# Binding a strand edge on a TonB C-terminal domain

The surface covered by the binder is the edge of a β-strand and the helix beside it, in a TonB C-terminal domain-containing protein from unclassified Bacteroidota. It offers backbone hydrogen bonds, an aromatic ring and scattered charges to a 94-residue minibinder. All structures and binding outcomes here are computed predictions, and none has been measured.

Target: MTGLVFLTIATITSATAQYTSNPDKEAEVHSILVSFIKSDAFNKFRNKHYPESKGNIEMELVLKGKKVESIFVKEAHIEPVPFINAFSNFIKDMTFEFKLAKGQRLKIIHTFEIN

Starting binder: MKTIIEATATLKDNTVIINARYDDGSSYIGDLADPDDDDDELTAEVEAYLNKPTVIEIPASADDPDDYYRFLIEYNPETGEFTVEELDENDEVL

Modelled complex:
């Protein structure tokens, strides 16, 4: 019996999505990401759970609206994997003070330096 | 060619989030539906993920738009967890 035939296809990412070119907003986002690394919340977490985690992480972020729609960790030169996962979740959970217009996405490539 | 060593789907705040880790150390997190669009269709999409097995696609590469992995996800209401199975190009479980 093959009665489970109907499968729904959902696409999480589209490489053909309309990415806006907005250098001022990109610079603003980079500044916000650098400030996050310096935040009390992040450093309290890191000092408590991963005090020896130092290195760099290169991410491609896609922003939509006020949020991070997706993250691709392109390279991670830092240990351990659980730190990389937790860090990615902190970034995924960010909400920005600005809101991108409906239908717009902003792609950001950022390398985090974790010291 | 990289391979997936771990993949999970999670329901969080009416959003289904996919996490994947690849054998070269790269990883992906992405939304299947984004509730911040204030769109009733997005809510219906999340409900569909909860009610029937669904094939999804995630990027295999940051740089190649045509390079995807395919997964079958199915919500188990008894555990509150998704099962996630990678599919080949013929939609058969790997």
């Amino acid at each position: 019996m093959t009665g489970l035939v109907f499968l729904t296809i959902a696409t999480i990412t589209s490489a053909t999505a309309q990415y806006t070119s907005n250098p001022d907003k990109e610079a603003e986002v980079h500044s916000i990401l650098v400030s996050f690394i310096k935040s009390d919340a992040f450093n309290k977490f890191r000092n408590k759970h991963y005090p020896e985690s130092k290195g760099n992480i290169e991410m491609e972020l896609v922003l939509k609206g006020k949020k991070v729609e997706s993250i691709f960790v392109k390279e991670a030169h830092i240990e351990p994997v659980p730190f990389i996962n937790a860090f990615s979740n902190f970034i995924k959970d960010m909400t920005f003070e600005f809101k991108l217009a409906k239908g717009q996405r902003l792609k950001i490539i950022h390398t985090f330096e974790i010291n | 060619m990289k391979t997936i060593i771990e993949a999970t789907a999670t329901l969080k705040d009416n959003t289904v989030i996919i996490n994947a880790r690849y054998d070269d150390g790269s990883s992906y997190i992405g939304d299947l539906a984004d509730p911040d669009d204030d769109d009733d269709e997005l809510t219906a999409e999340v409900e569909a993920y909860l009610n029937k097995p669904t094939v999804i696609e995630i990027p295999a590469s940051a740089d190649d738009p045509d390079d995807y992995y395919r997964f079958l996800i199915e919500y188990n209401p008894e555990t509150g967890e998704f099962t996630v199975e990678e599919l080949d190009e013929n939609d058969e479980v790997l």

In the binder's third strand, S27, I29 and D31 pair through their backbones with target V73, I71 and E69, respectively. Binder Y22, Y28, P59 and A62 gather around target F72. This design is the first lead, and each trial is compared with the current lead.

## Trial 1: S27Y, I29V, L32A, K52W

Besides pairing with the target strand, binder S27 and I29 face the target helix, where I29 rests against S88 and K92. Binder L32 has no steady contact, and K52 grazes target T8.

Predicted affinity falls sharply. Y27 reaches target N85 and S88, V29 loses S88, and the binder shifts, breaking its D63 salt bridge to target K74. A bulky ring may fit poorly beside the helix.

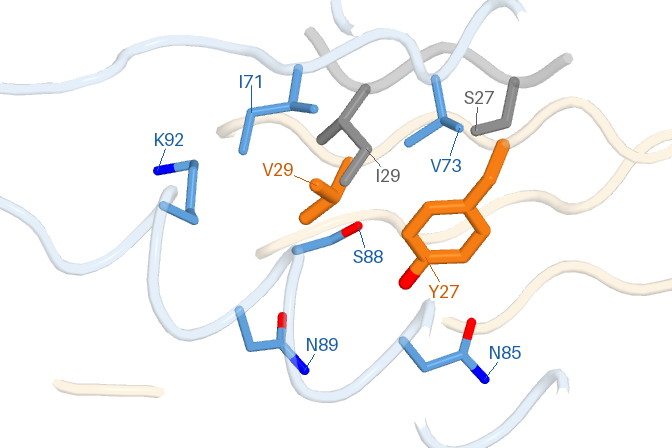
Binder I29V and S27Y near target I71, V73, N85, S88 and K92, with old side chains gray, new ones orange and target residues blue. In every panel, a dashed line is a polar contact in that particular model; the discussion ignores those that don't recur across predictions.

## Trial 2: I29R, P59H, A62G, Y68L

Binder I29 lies against the target helix, P59 touches target F72, and A62 touches F72 and K74. Binder Y68 makes no lasting contact.

The modelled interface deteriorates greatly. H59 and G62 both lose the target, while R29 keeps its backbone pairing but gives up target S88. Uncovering F72 and placing a positive charge beside target K92 are both plausible costs.

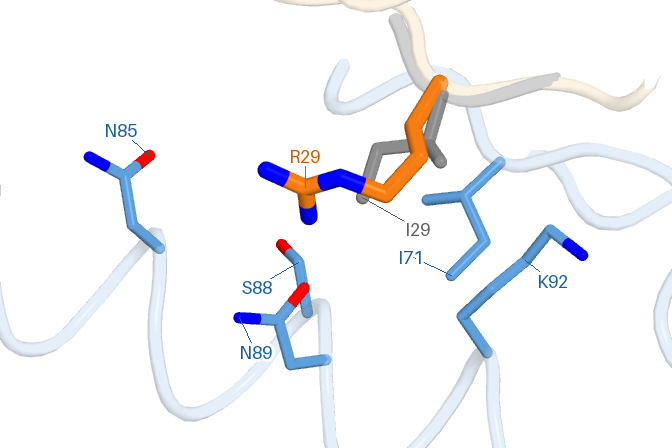
Binder I29R beside target I71, S88 and K92.

## Trial 3: K12R, E57L, A60P, A62L

Binder K12 forms a salt bridge with target D93, and A62 sits against target F72 and K74. Binder E57 brushes target T11 and I12, and binder A60 brushes F72.

This variant is much less likely to bind, by the model. R12 keeps the bridge, but L62 meets target E60 instead, and binder P59 leaves F72. The altered loop probably covers the ring less well.

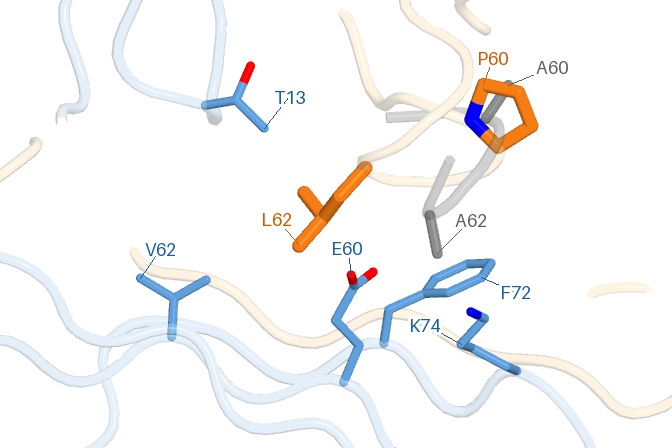
Binder A62L and A60P near target E60, F72 and K74.

## Trial 4: I56L, A62G, D63E, Y68L

Binder A62 contacts target F72 and K74, while D63 bridges to K74 but lies near the like-charged target E60. Binder I56 and Y68 have no steady partners.

Predicted affinity decreases. E63 keeps the bridge and avoids E60, yet G62 only skims the surface and binder P59 loses F72. The lost packing may outweigh the relief of charge repulsion.

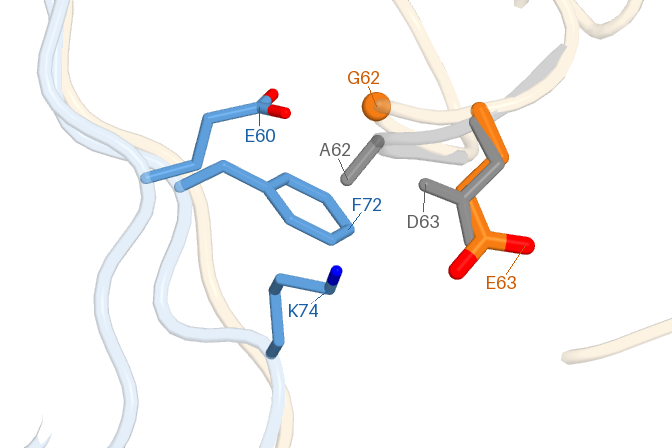
Binder A62G and D63E with target E60, F72 and K74.

## Trial 5: I18T, S27Q, I29E, E57F

Binder S27 and I29 pair with target V73 and I71. Binder E57 lightly touches target T11 and I12, and I18 has no regular contact.

Predicted affinity drops steeply, and the model cannot place the binder reliably. Glutamate may be a poor substitute for nonpolar I29, but there are no dependable contacts to test that idea.

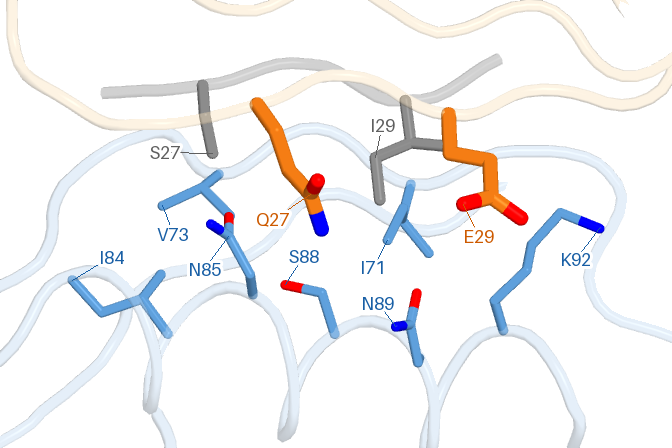
Binder I29E and S27Q near target I71, V73, S88 and K92.

## Trial 6: S27A, D34E, P35A

Binder S27 pairs with target V73, and D34 sits near target E69, another acid. Binder P35 has no steady contact.

The modelled interface improves, and this variant becomes the current lead. A27 keeps the pairing, while the longer E34 forms a salt bridge with target K64. As the binder shifts, its K2 meets target F72 and the K74 backbone, and its S26 meets V73. Binder K12 loses target D93, and A62 loses F72. Better charge matching may help, though no mutation is tested alone.

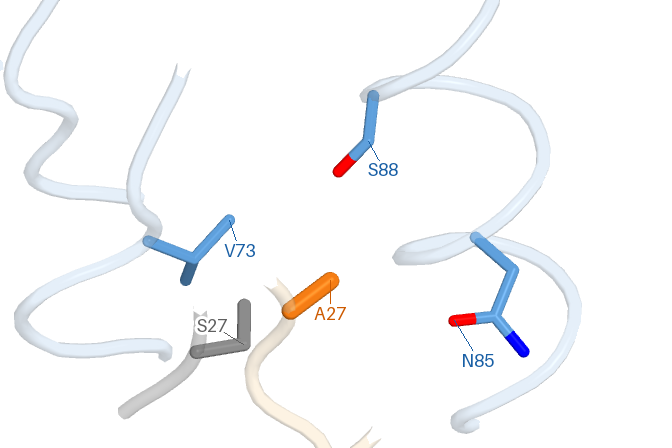
Binder S27A with target V73, N85 and S88.

## Trial 7: Y22Q, S26K, E34P

Binder Y22 lies against target F72, S26 touches target V73, and E34 bridges to target K64.

The design is far less likely to bind, by the model, and has no reliable placement. Removing both an aromatic contact and a bridging carboxylate could account for this.

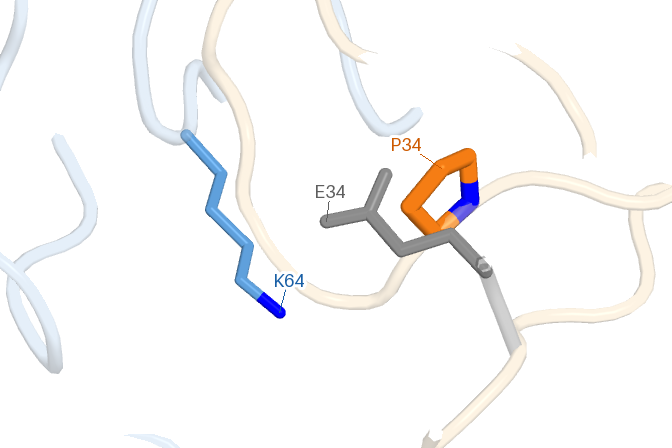
Binder E34P near target K64, with the variant laid onto the lead's pose.

## Trial 8: K2E, V55I, P59L

Binder K2 and P59 both touch target F72, and K2 also hydrogen-bonds to the target K74 backbone. Binder V55 has no stable partner.

Predicted affinity decreases greatly. In a shifted pose, I55 touches target F6 and pairs with L7, but E2 and L59 both leave F72. The new contacts apparently do not make up for weaker packing along the strand edge.

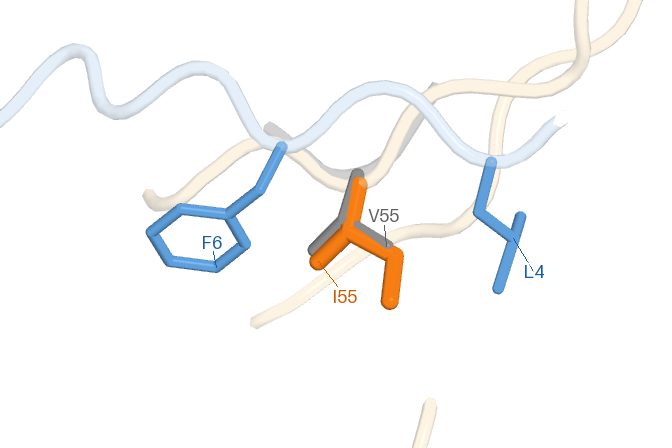
Binder V55I near target L4 and F6, with the old binder laid onto the new pose.

## Trial 9: K2L, Y28H, G30Q

Binder K2 contacts target F72 and K74, and Y28 spans target S70, I71 and F72. Binder G30 grazes target E69, S70 and K92.

The modelled interface deteriorates markedly. L2 loses contact, H28 retains only F72, and Q30 presses against S70. The binder moves and its P59 leaves F72, suggesting that this strand fits better with its broad ring and glycine.

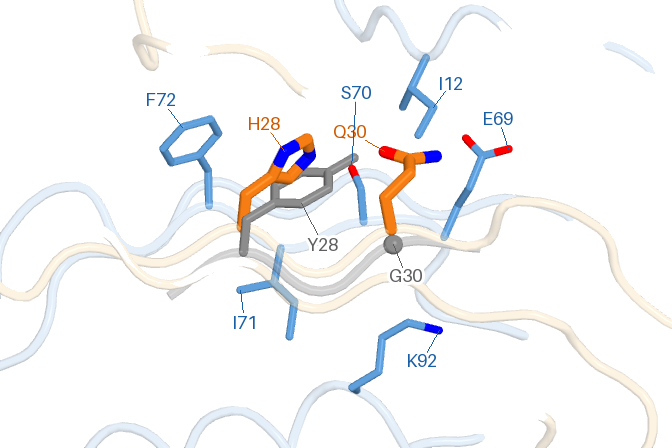
Binder Y28H and G30Q along target E69, S70, I71 and F72.

## Trial 10: K2E, S26L, A27I, E92I

Binder K2 touches target F72 and K74, S26 rests on target V73, and A27 pairs with V73. Binder E92 makes no steady contact.

Predicted affinity falls a long way, with no trustworthy pose. Larger side chains at binder positions 26 and 27 might crowd the strand pairing, but the cause is unresolved.

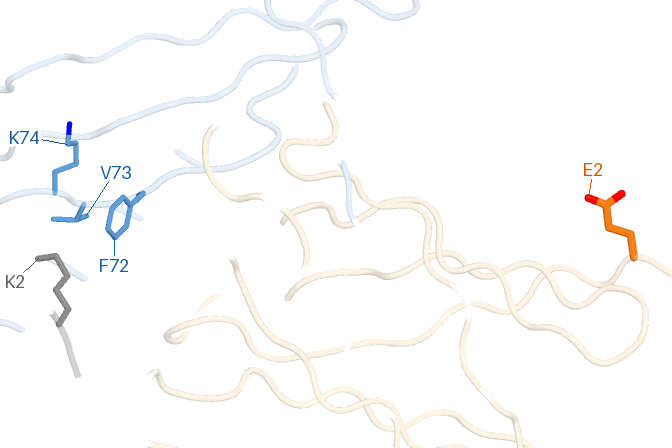
Binder K2E near target F72, V73 and K74, with the variant laid onto the lead's pose.

## Trial 11: R21M, I29V, L72A, E92D

Binder R21 grazes target N85, and I29 nestles among target I71, S88 and K92. Binder L72 and E92 lack steady contacts.

By the model, binding becomes much less likely. M21 settles against N85, but V29 keeps only its K92 packing and backbone pairing, and binder Y28 loses I71. Valine misses S88 here as in trial 1, so it may be too short.

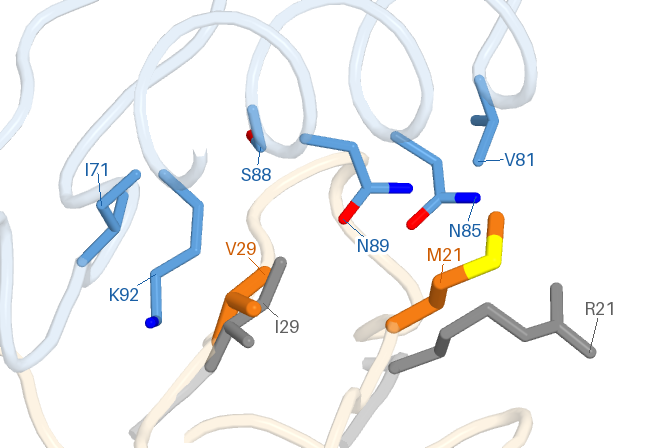
Binder I29V and R21M near target I71, N85, S88 and K92.

## Trial 12: A27T, K52E, A62L, L72F

Binder A27 pairs with target V73, and A62 touches target K74. Binder K52 and L72 have no lasting partners.

Predicted affinity falls heavily. T27 adds packing against V73, and L62 reaches target E60 and F72, but the pose shifts and binder K2 and S26 lose their contacts. Extra bulk may displace the binder, although the contacts alone do not explain so large a loss.

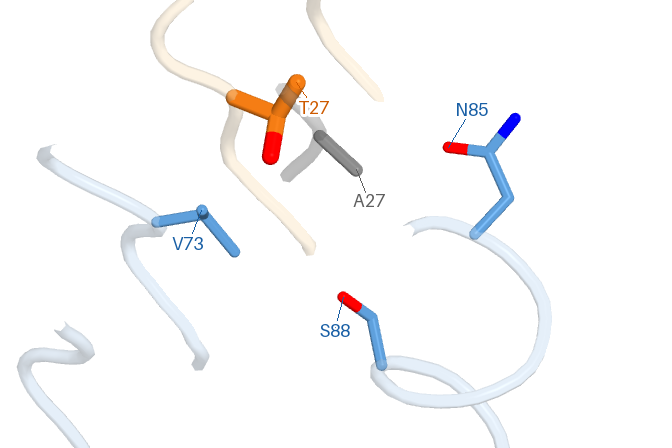
Binder A27T beside target V73, N85 and S88.

## Trial 13: N19H, G30W, D31N

Binder N19 brushes target N89, and G30 skims target E69, S70 and K92. Binder D31 pairs with E69 and forms a salt bridge with K92.

The modelled interface deteriorates severely. N31 offers K92 a hydrogen bond in place of the bridge, W30 meets target T13 and S70, and binder I29 loses its packing on target I71. Lost charge attraction and crowding may both contribute.

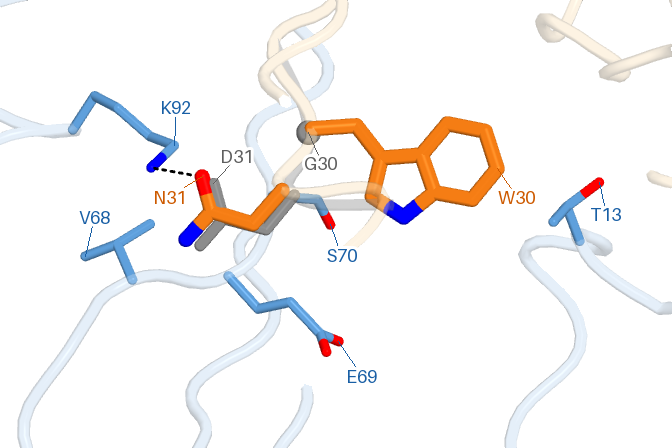
Binder D31N and G30W near target T13, E69, S70 and K92.

## Trial 14: Y22F, D31N, T54V, S61D

Binder Y22 rests on target F72, which S61 only brushes, and D31 bridges to target K92. Binder T54 has no steady contact.

Predicted affinity decreases. The pose shifts, F22 makes only slight contact with F72, and N31 again hydrogen-bonds to K92. A neutral amide probably attracts this lysine less than a carboxylate does.

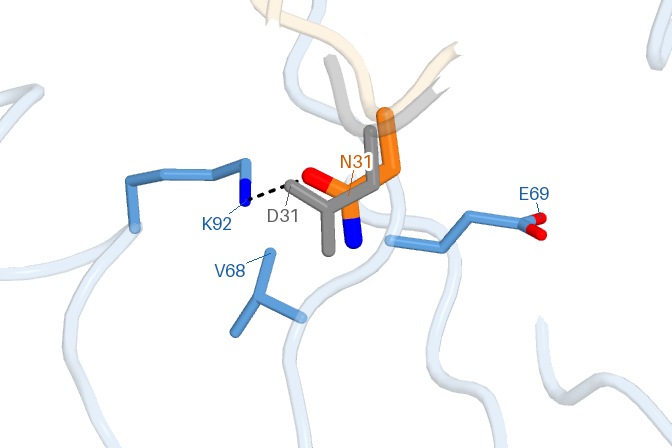
Binder D31N with target V68, E69 and K92.

## Trial 15: R21K, Y22F, V55Y

Binder R21 lightly touches target N85, Y22 lies on target F72, and V55 has no regular partner.

This design is much less likely to bind, by the model. In the shifted complex, K21 leans on N85, Y55 finds no steady contact, and F22 again draws back from F72. Tyrosine's hydroxyl may help seat the ring, though Y22F is never tested alone.

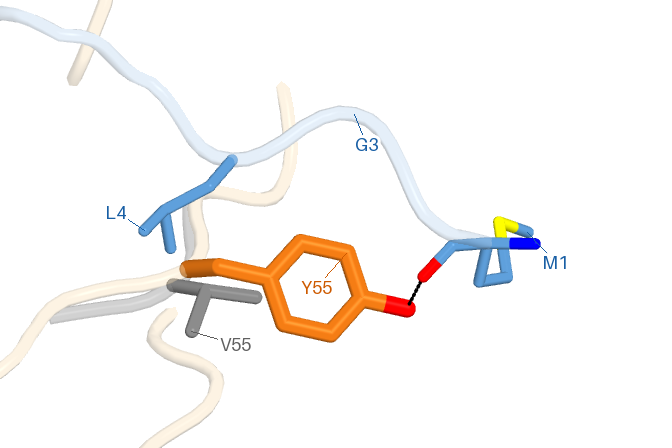
Binder V55Y near target M1, G3 and L4, with the old binder laid onto the new pose.

## Trial 16: T15Q, I17T, R21Q, Y69F

Of these binder residues, R21 grazes target N85, while T15, I17 and Y69 make no steady contact.

Predicted affinity rises, making this variant the current lead. T17 just reaches target K92, and Q21 brushes target V81 and N85. The binder shifts so that its K12 regains target D93, its E34 also bridges to target R105, and its A27 packs against V73. Binder K2 loses its hold on target F72 and K74, and S26 leaves V73. The mutated residues touch so little that the benefit is probably indirect.

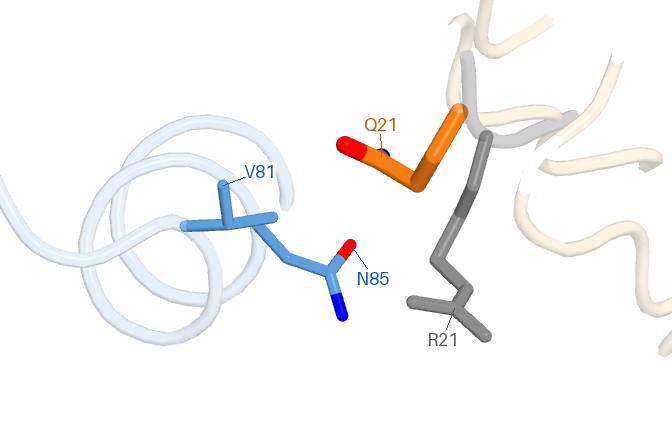
Binder R21Q near target V81 and N85.

## Trial 17: K2E, Y49H, T54E, P59E

In the current lead, binder Y49 rests on target A10, T54 on target T8, and P59 on target F72, which K2 only grazes.

Predicted affinity plunges, and no dependable pose emerges. Placing carboxylates at packing positions, on an already acidic binder, is a plausible cause.

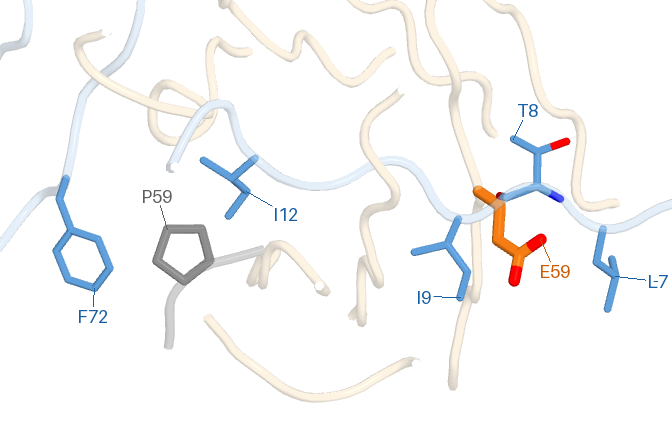
Binder P59E near target T8, I9, I12 and F72, with the variant laid onto the lead's pose.

## Trial 18: Y22T, S26V, A62N, D63W

Binder Y22, S26 and A62 all touch target F72, with A62 also against K74. Binder D63 lies near the like-charged target E60.

The modelled interface deteriorates substantially. V26 stays on F72, but T22 and N62 leave it, and binder K12 loses target D93. W63 removes the repulsion but gains no steady contact. Thinner packing around F72 is a likely cost.

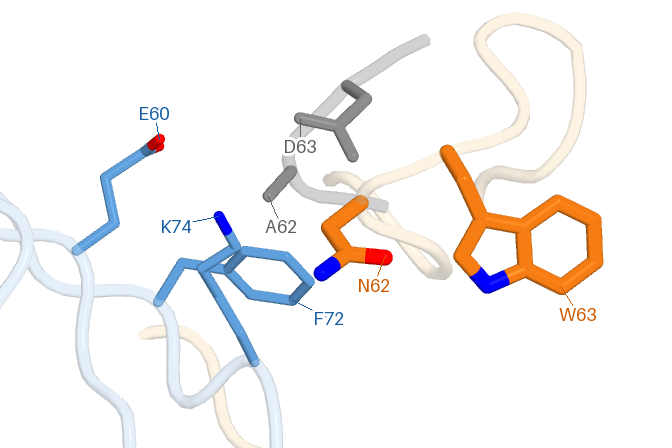
Binder A62N and D63W near target E60, F72 and K74.

## What the target wants from a binder

The best design comes from trial 16 and carries S27A, D34E, P35A, T15Q, I17T, R21Q and Y69F. Its interface is modelled with confidence, and its predicted affinity is far above that of the starting binder.

Final binder: MKTIIEATATLKDNQVTINAQYDDGSAYIGDLAEADDDDDELTAEVEAYLNKPTVIEIPASADDPDDYFRFLIEYNPETGEFTVEELDENDEVL

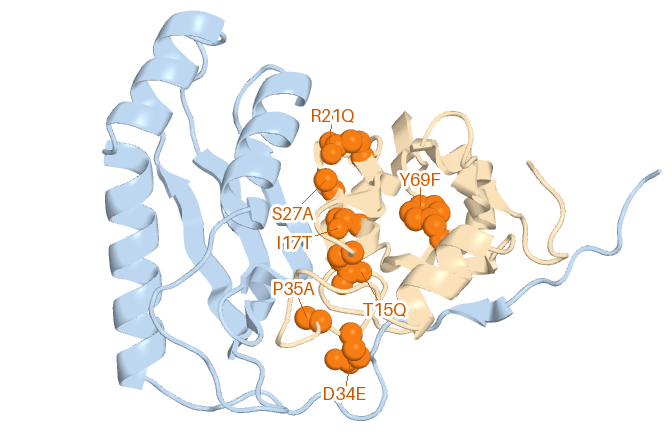
The final complex, with the target pale blue, the binder pale orange and side chains that differ from the start as orange spheres.

The predictions favor a binder strand that pairs with target E69, I71 and V73. Along it, they favor small alanine at position 27, tyrosine at 28, isoleucine at 29 to reach the helix, glycine at 30, and aspartate at 31 to meet target K92. Target F72 is best enclosed by binder Y22, S26, Y28, P59 and A62. A second patch joins binder Y49, T54 and V55 to target L7, T8 and A10.

Around these, the favored design matches charges: binder E34 with target K64 and R105, D37 with K99, and K12 with D93. The K12 bridge also appears in poorer variants, so it is not enough by itself.

The predictions argue against bulk at binder positions 27 and 30, a shorter or charged residue at 29, a neutral residue at 31, and changes that uncover target F72. Because every trial combines mutations, these preferences are inferences, strongest where the same pattern recurs.